# Substitutions in a minibinder against a Cytophagales thioredoxin family protein

The starting design was a 77-residue minibinder that laid its first and third helices against a thioredoxin family protein from Cytophagales.

Target sequence: MFGLFRKDDSVKIIDRVWLSTPAKWNACVAMLKANPACLFIAWFEDTSLQLKSLLGNEAPVFLANEVNYVNGRLVMMVEHYPLAQTEQDFFKRLQLREVPVLSALDEPLFMQFGGERTVELMKKLGMGEDEILGHDLITSSIRRAQQKISRSVKVEQKAPSQEKWFALNFRN

Starting design: KKTLKERLDKLFDLAQKFLKKLKKKKKDDDDWEDFDVDKKELKKAFKEGGIDDDDEAVDTFMKFLSDLAKVLDEEDQ

Modelled complex:
């Protein structure tokens, strides 16, 4: 009886993490070149504009609120939203089973929760800008960070960038 | 020879194991924290995993574990 249908409506997240935002963007350029069916989705307007400036204005880069269906394309989230429920609601609306999320350790979400130490460690271990981190510990750490943020946010204020979002909504 | 990805996967496996150890020790001893579990054990594990066991890298890893455990476990308060 245990675990048959206890929980399982959460969409699986596949985290891919780079040392820096420029490294992540270079990887996105390569991904689109290798697979034209990529669909890049951003939460923040400034993120969308940054990626479009590198891929071109006609590149398949959209804000989450602009996407109602995926139509066989490969969804690539190009950042985490600070609130996990917002992500899960969106993924479930699109009927996704698992979603790659592309992150960088220099993003405000990671800087709130030890990103500087992680970058320091990775560099000391010889990690280059083109290496990609992915591990259950990373995914669980991001989820726990999002949980802490959720407890601090009473009335969410929308923002055009992740940096401004934290400035408006989150106090350590 | 193992790829960098395989070595990093092992590093995070090690991190996960030692974070569990830190949690168990903190639970069993309210006043005692042992962030420096065993540097020799860590260096051996780094070497077996193909990770450079330089003292500075091992020391940074131990600080990383300590910081992460402290920040992410505060919800128990």
């Amino acid at each position: 009886m245990f675990g048959l249908f206890r929980k399982d409506d959460s969409v699986k997240i596949i985290d891919r993490v780079w040392l820096s935002t420029p490294a992540k963007w270079n990887a996105c350029v390569a991904m689109l070149k290798a697979n034209p069916a990529c669909l890049f989705i951003a939460w923040f307007e400034d993120t969308s504009l940054q990626l479009k400036s590198l891929l071109g204005n006609e590149a398949p880069v959209f804000l989450a609120n602009e996407v109602n269906y995926v139509n066989g394309r490969l969804v690539m989230m190009v950042e985490h939203y600070p609130l996990a429920q917002t992500e899960q609601d969106f993924f479930k609306r699109l009927q996704l089973r698992e979603v790659p999320v592309l992150s960088a350790l220099d993003e405000p979400l990671f800087m709130q929760f030890g990103g500087e130490r992680t970058v320091e460690l990775m560099k000391k271990l010889g990690m280059g800008e083109d290496e990609i981190l992915g591990h259950d510990l990373i995914t669980s750490s991001i989820r726990r960070a999002q949980q802490k943020i959720s407890r601090s946010v009473k009335v969410e204020q929308k923002a055009p960038s992740q940096e401004k979002w934290f400035a408006l909504n989150f106090r350590n | 020879k193992k790829t960098l990805k395989e070595r990093l996967d092992k590093l995070f496996d090690l991190a996960q194991k030692f974070l569990k150890k830190l949690k168990k020790k903190k639970k069993d001893d309210d006043d005692w924290e042992d962030f420096d579990v065993d540097k020799k054990e860590l260096k051996k594990a780094f070497k077996e995993g193909g990770i450079d066991d330089d003292d500075e890298a091992v020391d940074t890893f131990m600080k990383f574990l300590s910081d992460l455990a402290k920040v992410l476990d505060e919800e128990d308060q």

On binder helix 1, Leu8, Leu11 and Phe12 covered a hydrophobic target patch that included Met122, Leu125, Met127 and Ile138. On helix 3, Thr60, Phe61 and Phe64 gathered around target Leu121, while Glu56 and Asp67 formed salt bridges with target Lys124 and Arg117.

All structures and outcomes here came from a predictive model, with no experimental check. Each trial was built on and compared with the best design so far, called the reference.

## Trial 1: leucine 8 to isoleucine, lysine 63 to leucine

This pair was predicted to strengthen binding and became the reference. Binder Ile8 kept target Met122 and Met127 but traded Glu131 for the more hydrophobic Leu133. Binder Leu63 still lay against target Arg117, without lysine's like charge. Either substitution could have supplied the gain.

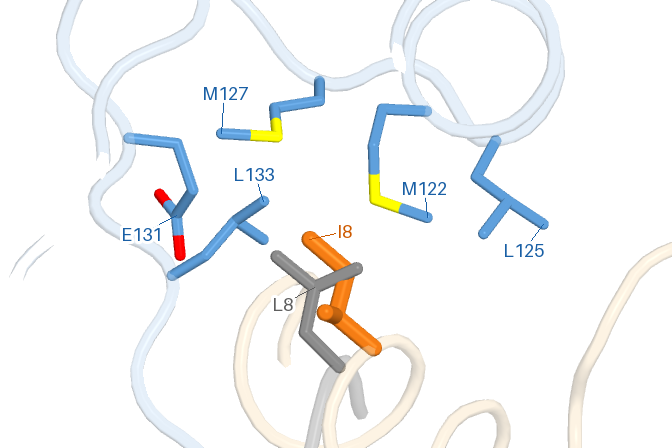
Leucine 8 (gray) to isoleucine (orange), with target Met122, Met127, Glu131 and Leu133 in blue. In every panel, a dashed line is a polar contact in that particular model; the text goes by what most predictions agree on, which may be fewer bonds.

## Trial 2: glutamate 75 to aspartate

Predicted binding was about the same, and the reference stood. The shorter loop residue formed a salt bridge with target Arg151 but gave up target Arg144 and its backbone-mediated hydrogen bonds, apparently an even exchange.

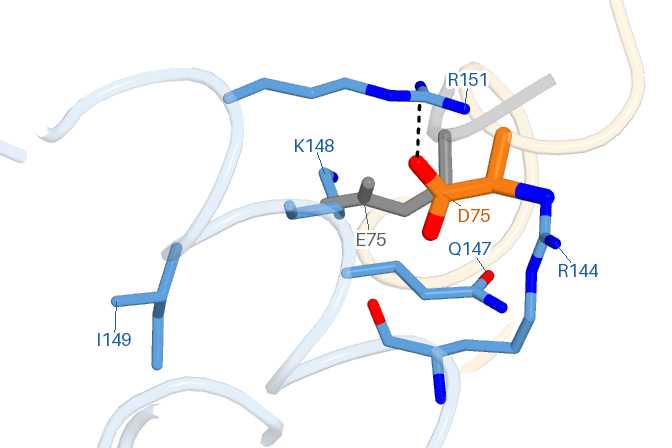
Glutamate 75 to aspartate, near target Arg144, Lys148 and Arg151.

## Trial 3: glutamine 16 to serine, leucine 63 to tyrosine

The variant underperformed in silico. On helix 1, Gln16 had rested against target His135 and Leu137, which serine hardly reached. Binder Tyr63 retained the contact with target Arg117. Lost packing at position 16 was a plausible cause, though the tyrosine could have contributed.

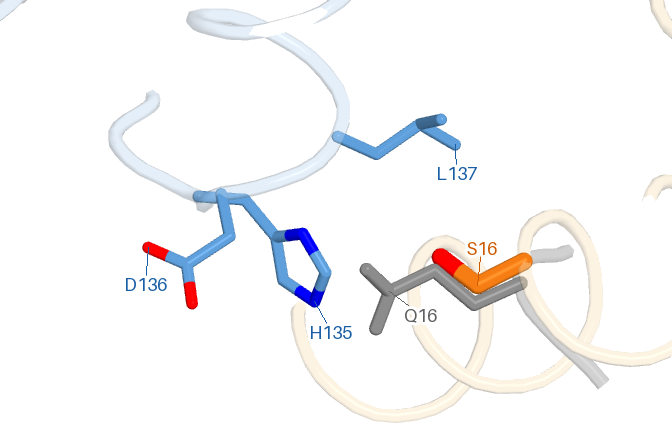
Glutamine 16 to serine, beside target His135, Asp136 and Leu137.

## Trial 4: phenylalanine 64 to methionine

The model made this design more likely to bind, and Met64 was carried forward. It met the same target residues as the ring, Thr118 and Leu121. Nearby, binder Asp67 gained target Gly114 and binder Val71 gained Arg144 and Ala145, while some other contacts lapsed. The flexible side chain may have let helix 3 settle better.

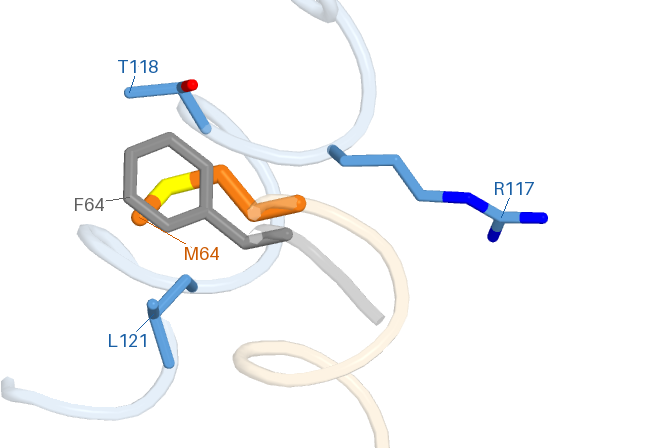
Phenylalanine 64 to methionine, with target Arg117, Thr118 and Leu121.

## Trial 5: arginine 7 to lysine, phenylalanine 12 to leucine

These substitutions were predicted to weaken binding greatly. Binder Lys7 lost arginine's hydrogen bond to the backbone of target Leu125. Binder Leu12 kept target His135 but no longer reached Met122 or Ile138. Both replacements were shorter and probably loosened helix 1, in unknown proportions.

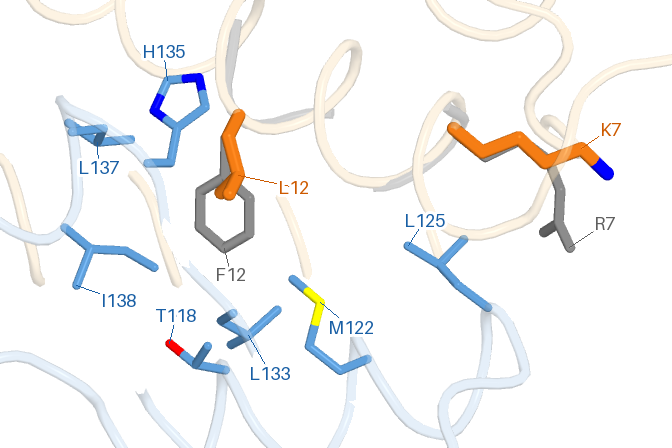
Arginine 7 to lysine and phenylalanine 12 to leucine, with target Met122, Leu125, His135 and Ile138.

## Trial 6: glutamine 16 to phenylalanine

This design was less likely to bind, by the model. The ring kept target Leu137 and added Asp136. A nonpolar group beside a carboxylate can be costly, but the contacts did not clearly explain the decline.

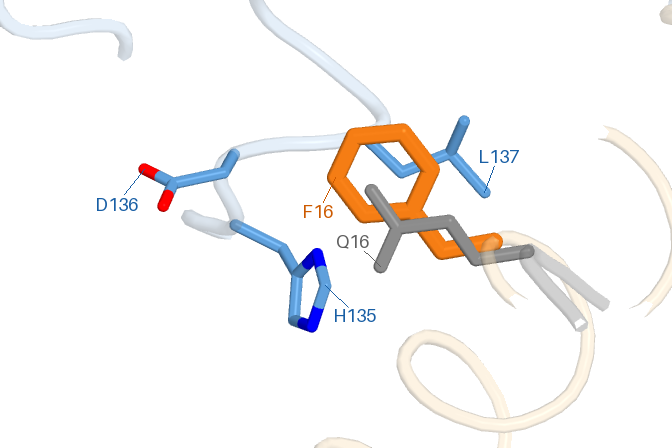
Glutamine 16 to phenylalanine, beside target His135, Asp136 and Leu137.

## Trial 7: leucine 68 to histidine

The variant roughly matched the reference in silico and was not kept. On helix 3, Leu68 had touched target Phe113. Histidine preserved that contact, reached target Leu137, and hydrogen-bonded to Ser141 and the Phe113 backbone. Those bonds may only have repaid the cost of taking a polar ring out of water.

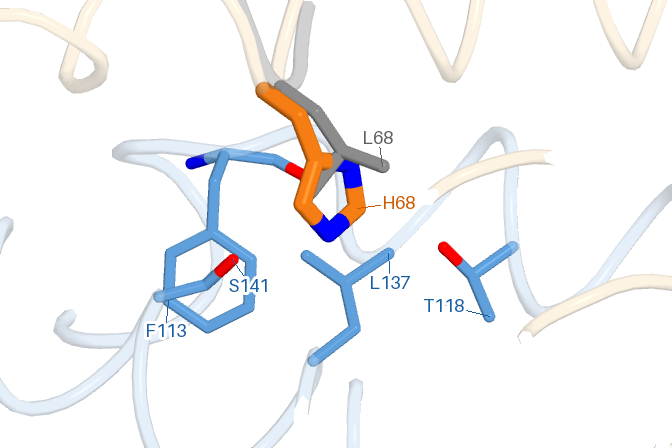
Leucine 68 to histidine, among target Phe113, Leu137 and Ser141.

## Trial 8: phenylalanine 12 to leucine, lysine 23 to glutamate

Predicted binding hardly moved, so neither substitution was retained. Binder Leu12 again lost target Met122 and Ile138. Further along helix 1, Glu23 turned a like-charge approach to target Arg144 into a salt bridge. A gain there may have offset the lost packing, but neither change was tested alone.

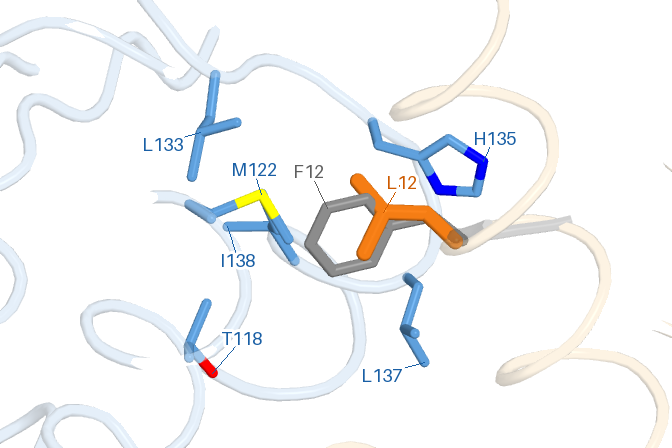
Phenylalanine 12 to leucine, facing target Met122, His135 and Ile138.

## Trial 9: glutamine 16 to phenylalanine, serine 66 to glutamate, leucine 72 to phenylalanine

The combination outperformed the reference in silico and replaced it. On helix 3, Leu72 had only grazed target Arg144, whereas Phe72 lay against both Arg144 and Leu137. Binder Phe16 again met target Asp136 and Leu137, and position 66 had no lasting target contact before or after.

Since Phe16 alone had underperformed, its companions evidently mattered. The two rings may have cooperated around target Leu137, and binder Glu66 may have suited the basic site from a distance.

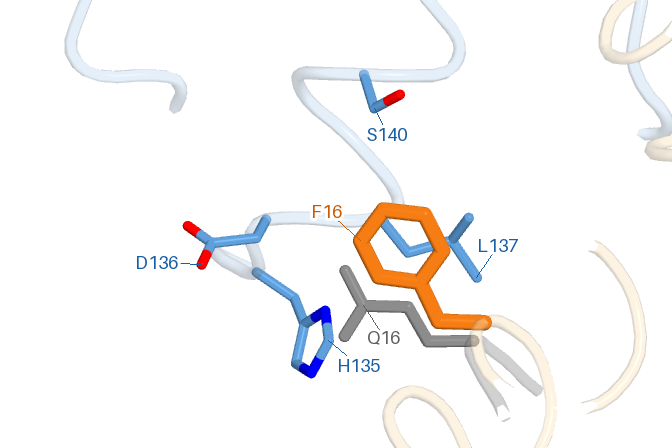
Glutamine 16 to phenylalanine, with target Asp136, Leu137 and Ser140.

## Trial 10: threonine 60 to serine, glutamate 75 to aspartate

By the model, this design was about as likely to bind as the reference, which stayed. Binder Ser60 held target Leu121 but lost Glu120 and Lys124. Position 75 merely brushed target Arg144 with either acid, suggesting a peripheral role.

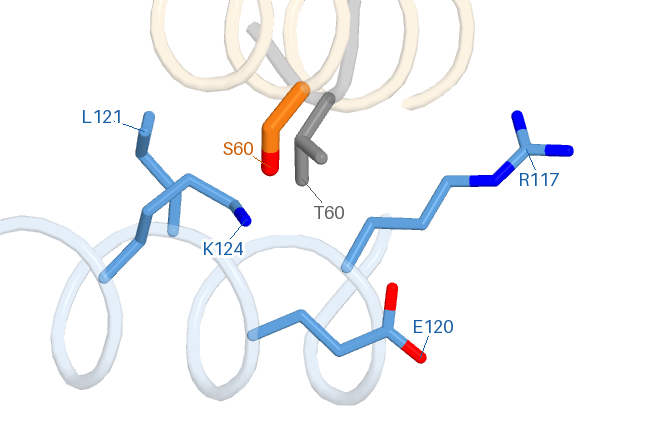
Threonine 60 to serine, near target Glu120, Leu121 and Lys124.

## Trial 11: threonine 60 to serine

Alone, this substitution left predicted binding essentially unchanged and was not adopted. The same contacts disappeared, while binder Asp67 gained a salt bridge with target Arg117 and binder Glu74 reached target Gln147. Threonine's methyl group seemed dispensable.

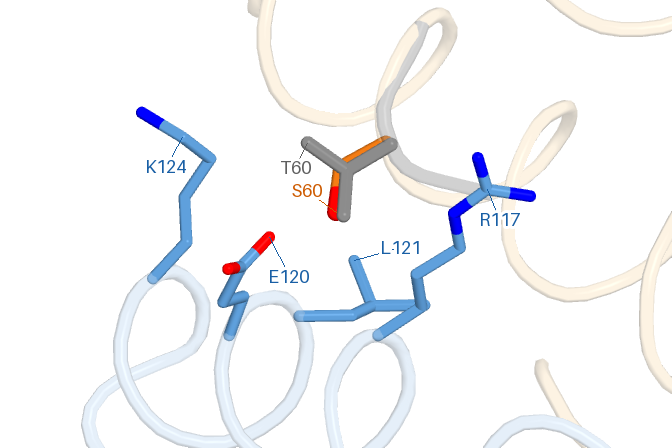
Threonine 60 to serine, with target Arg117, Glu120, Leu121 and Lys124.

## Trial 12: phenylalanine 12 to leucine, leucine 68 to histidine

Together these were predicted to weaken binding. Binder Leu12 retained only target His135, giving up Met122, Leu137 and Ile138. Binder His68 hydrogen-bonded to target Ser141, and binder Asp9 and Asp13 gained backbone hydrogen bonds with His135. The new polar contacts apparently could not replace the hydrophobic packing lost along helix 1.

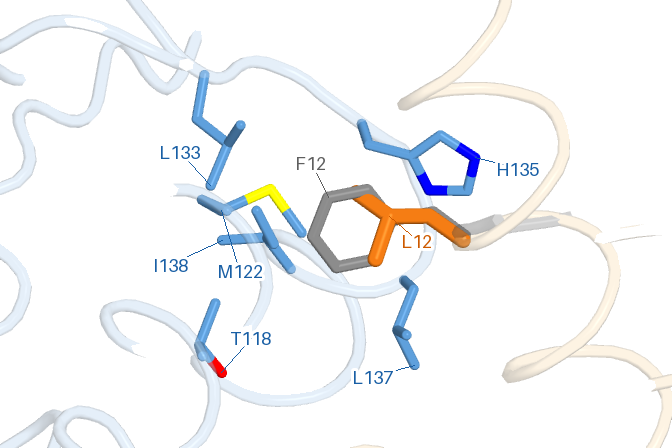
Phenylalanine 12 to leucine, among target Met122, His135, Leu137 and Ile138.

## Trial 13: phenylalanine 12 to leucine, leucine 68 to histidine, glutamate 75 to aspartate

This set underperformed in silico. Binder Leu12 held target His135 and Leu137 this time but still missed Met122 and Ile138. Binder His68 again bonded to target Ser141, and binder Asp75 only skimmed target Gln147 and Arg151, offering no evident compensation.

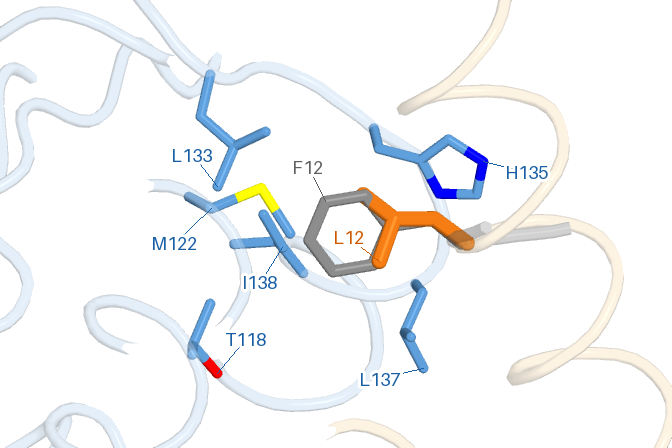
Phenylalanine 12 to leucine, with target Met122, Leu133, Leu137 and Ile138.

## Trial 14: leucine 68 to histidine, glutamate 75 to aspartate

The model rated this variant less likely to bind. Binder His68 bonded to the backbone of target Phe113, and binder Asp75 paired with target Arg151, but binder Arg7 and Leu11 both lost hold of target Leu125.

Phe12 was intact here, so its replacement need not explain the previous two declines by itself. Histidine 68, neutral earlier, may have been less compatible with the newer reference, where binder Phe16 and Phe72 already touched target Leu137.

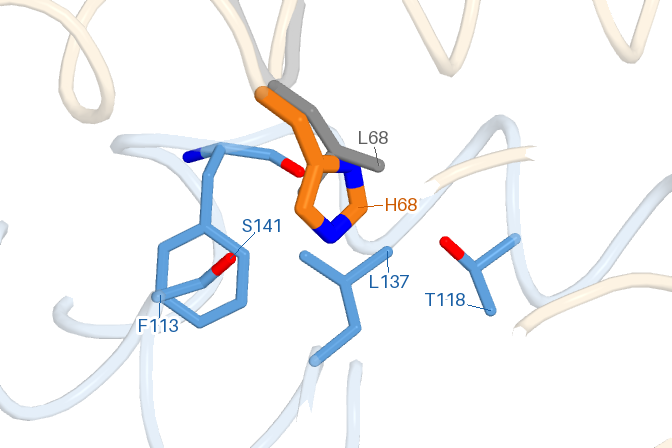
Leucine 68 to histidine, with target Phe113, Thr118, Leu137 and Ser141.

## Trial 15: aspartate 67 to glycine

Predicted binding stayed about level, and the reference was unchanged. Binder Asp67 had leaned on target Gly114, while glycine made only glancing contact with that loop. The side chain, whose salt bridge to target Arg117 came and went between designs, seemed to contribute little.

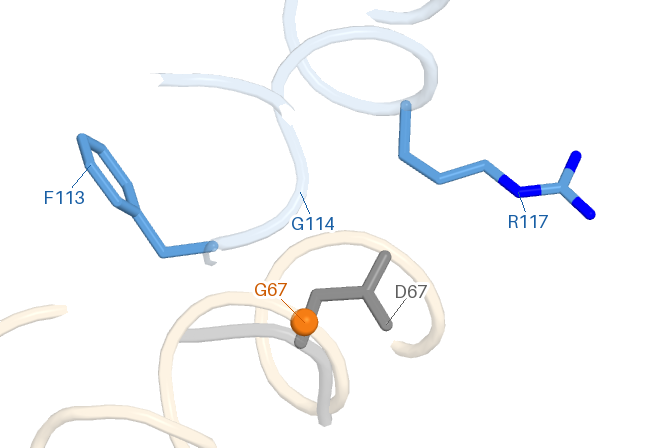
Aspartate 67 to glycine, beside target Phe113, Gly114 and Arg117.

## Trial 16: glutamate 56 to arginine, phenylalanine 61 to lysine, glutamate 74 to alanine

These helix 3 substitutions were predicted to weaken binding severely. Binder Arg56 lost the salt bridge to target Lys124, and binder Lys61 lost the contact with target Leu121. Binder Ala74 left target Lys148 and Arg151 for Phe113, Arg144 and Ala145, and the whole binder shifted. Added positive charge against a basic surface and the missing ring were both plausible causes.

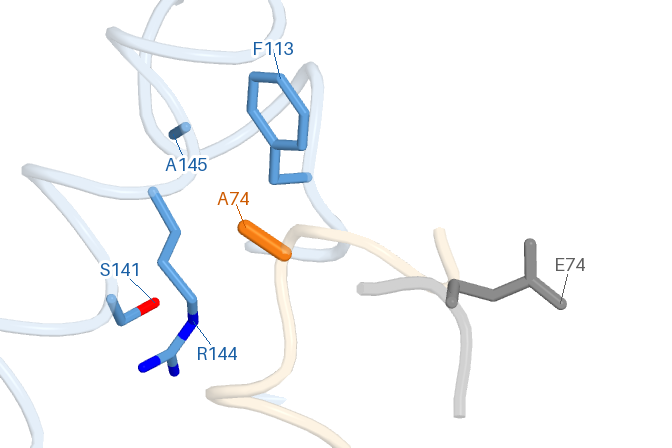
Glutamate 74 to alanine, with the old binder laid onto the new pose near target Phe113, Arg144 and Ala145.

## Trial 17: alanine 57 to tryptophan

The substitution underperformed in silico. On helix 3, alanine had scarcely reached target Leu121 and Lys124, while tryptophan engaged both, along with Leu125. However, binder Leu11 and Asp52 lost target Leu125, and binder Ile8 lost target Met127. The bulky ring probably displaced useful neighbors.

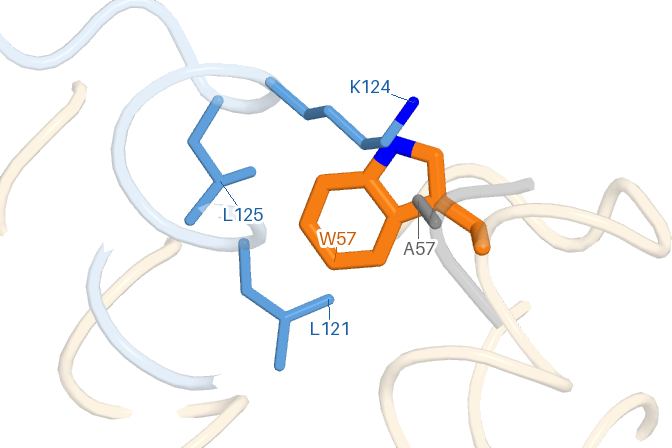
Alanine 57 to tryptophan, against target Leu121, Lys124 and Leu125.

## The resulting design

The best design came from trial 9 and far outperformed the start in silico, with a confidently predicted interface. It carried Ile8, Phe16, Leu63, Met64, Glu66 and Phe72.

Final sequence: KKTLKERIDKLFDLAFKFLKKLKKKKKDDDDWEDFDVDKKELKKAFKEGGIDDDDEAVDTFMLMLEDLAKVFDEEDQ

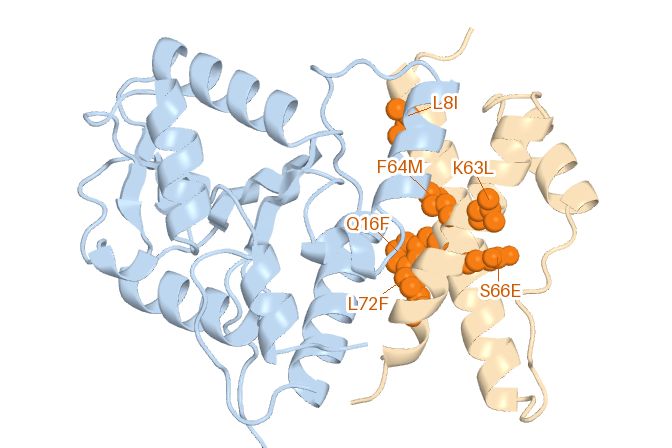
The final complex, with the target pale blue, the binder pale orange and side chains that differ from the start as orange spheres.

## What this target wants from a binder

The predictions favored a hydrophobic face spread over two helices. On binder helix 1, that meant aliphatic residues at 8 and 11 and phenylalanine at 12, covering target Met122, Leu125, Leu133 and Ile138, with Arg7 bonding to the target backbone. On helix 3, it meant Phe61 and a flexible Met64 over target Leu121. Methionine 64 was the only gain shown in isolation. Isoleucine 8 was favored together with an uncharged Leu63, and the rings at 16 and 72 around target Leu137 together with Glu66.

At the rim, the favored design set acids at binder 56 and 74 against target Lys124 and Arg151, while binder positions 60, 67 and 75 tolerated smaller residues. The predictions argued against bulk at 57 and phenylalanine at 16 alone and, less directly, against shrinking 12 or adding positive charge to helix 3. Extra hydrogen bonds from histidine at 68 brought no predicted benefit.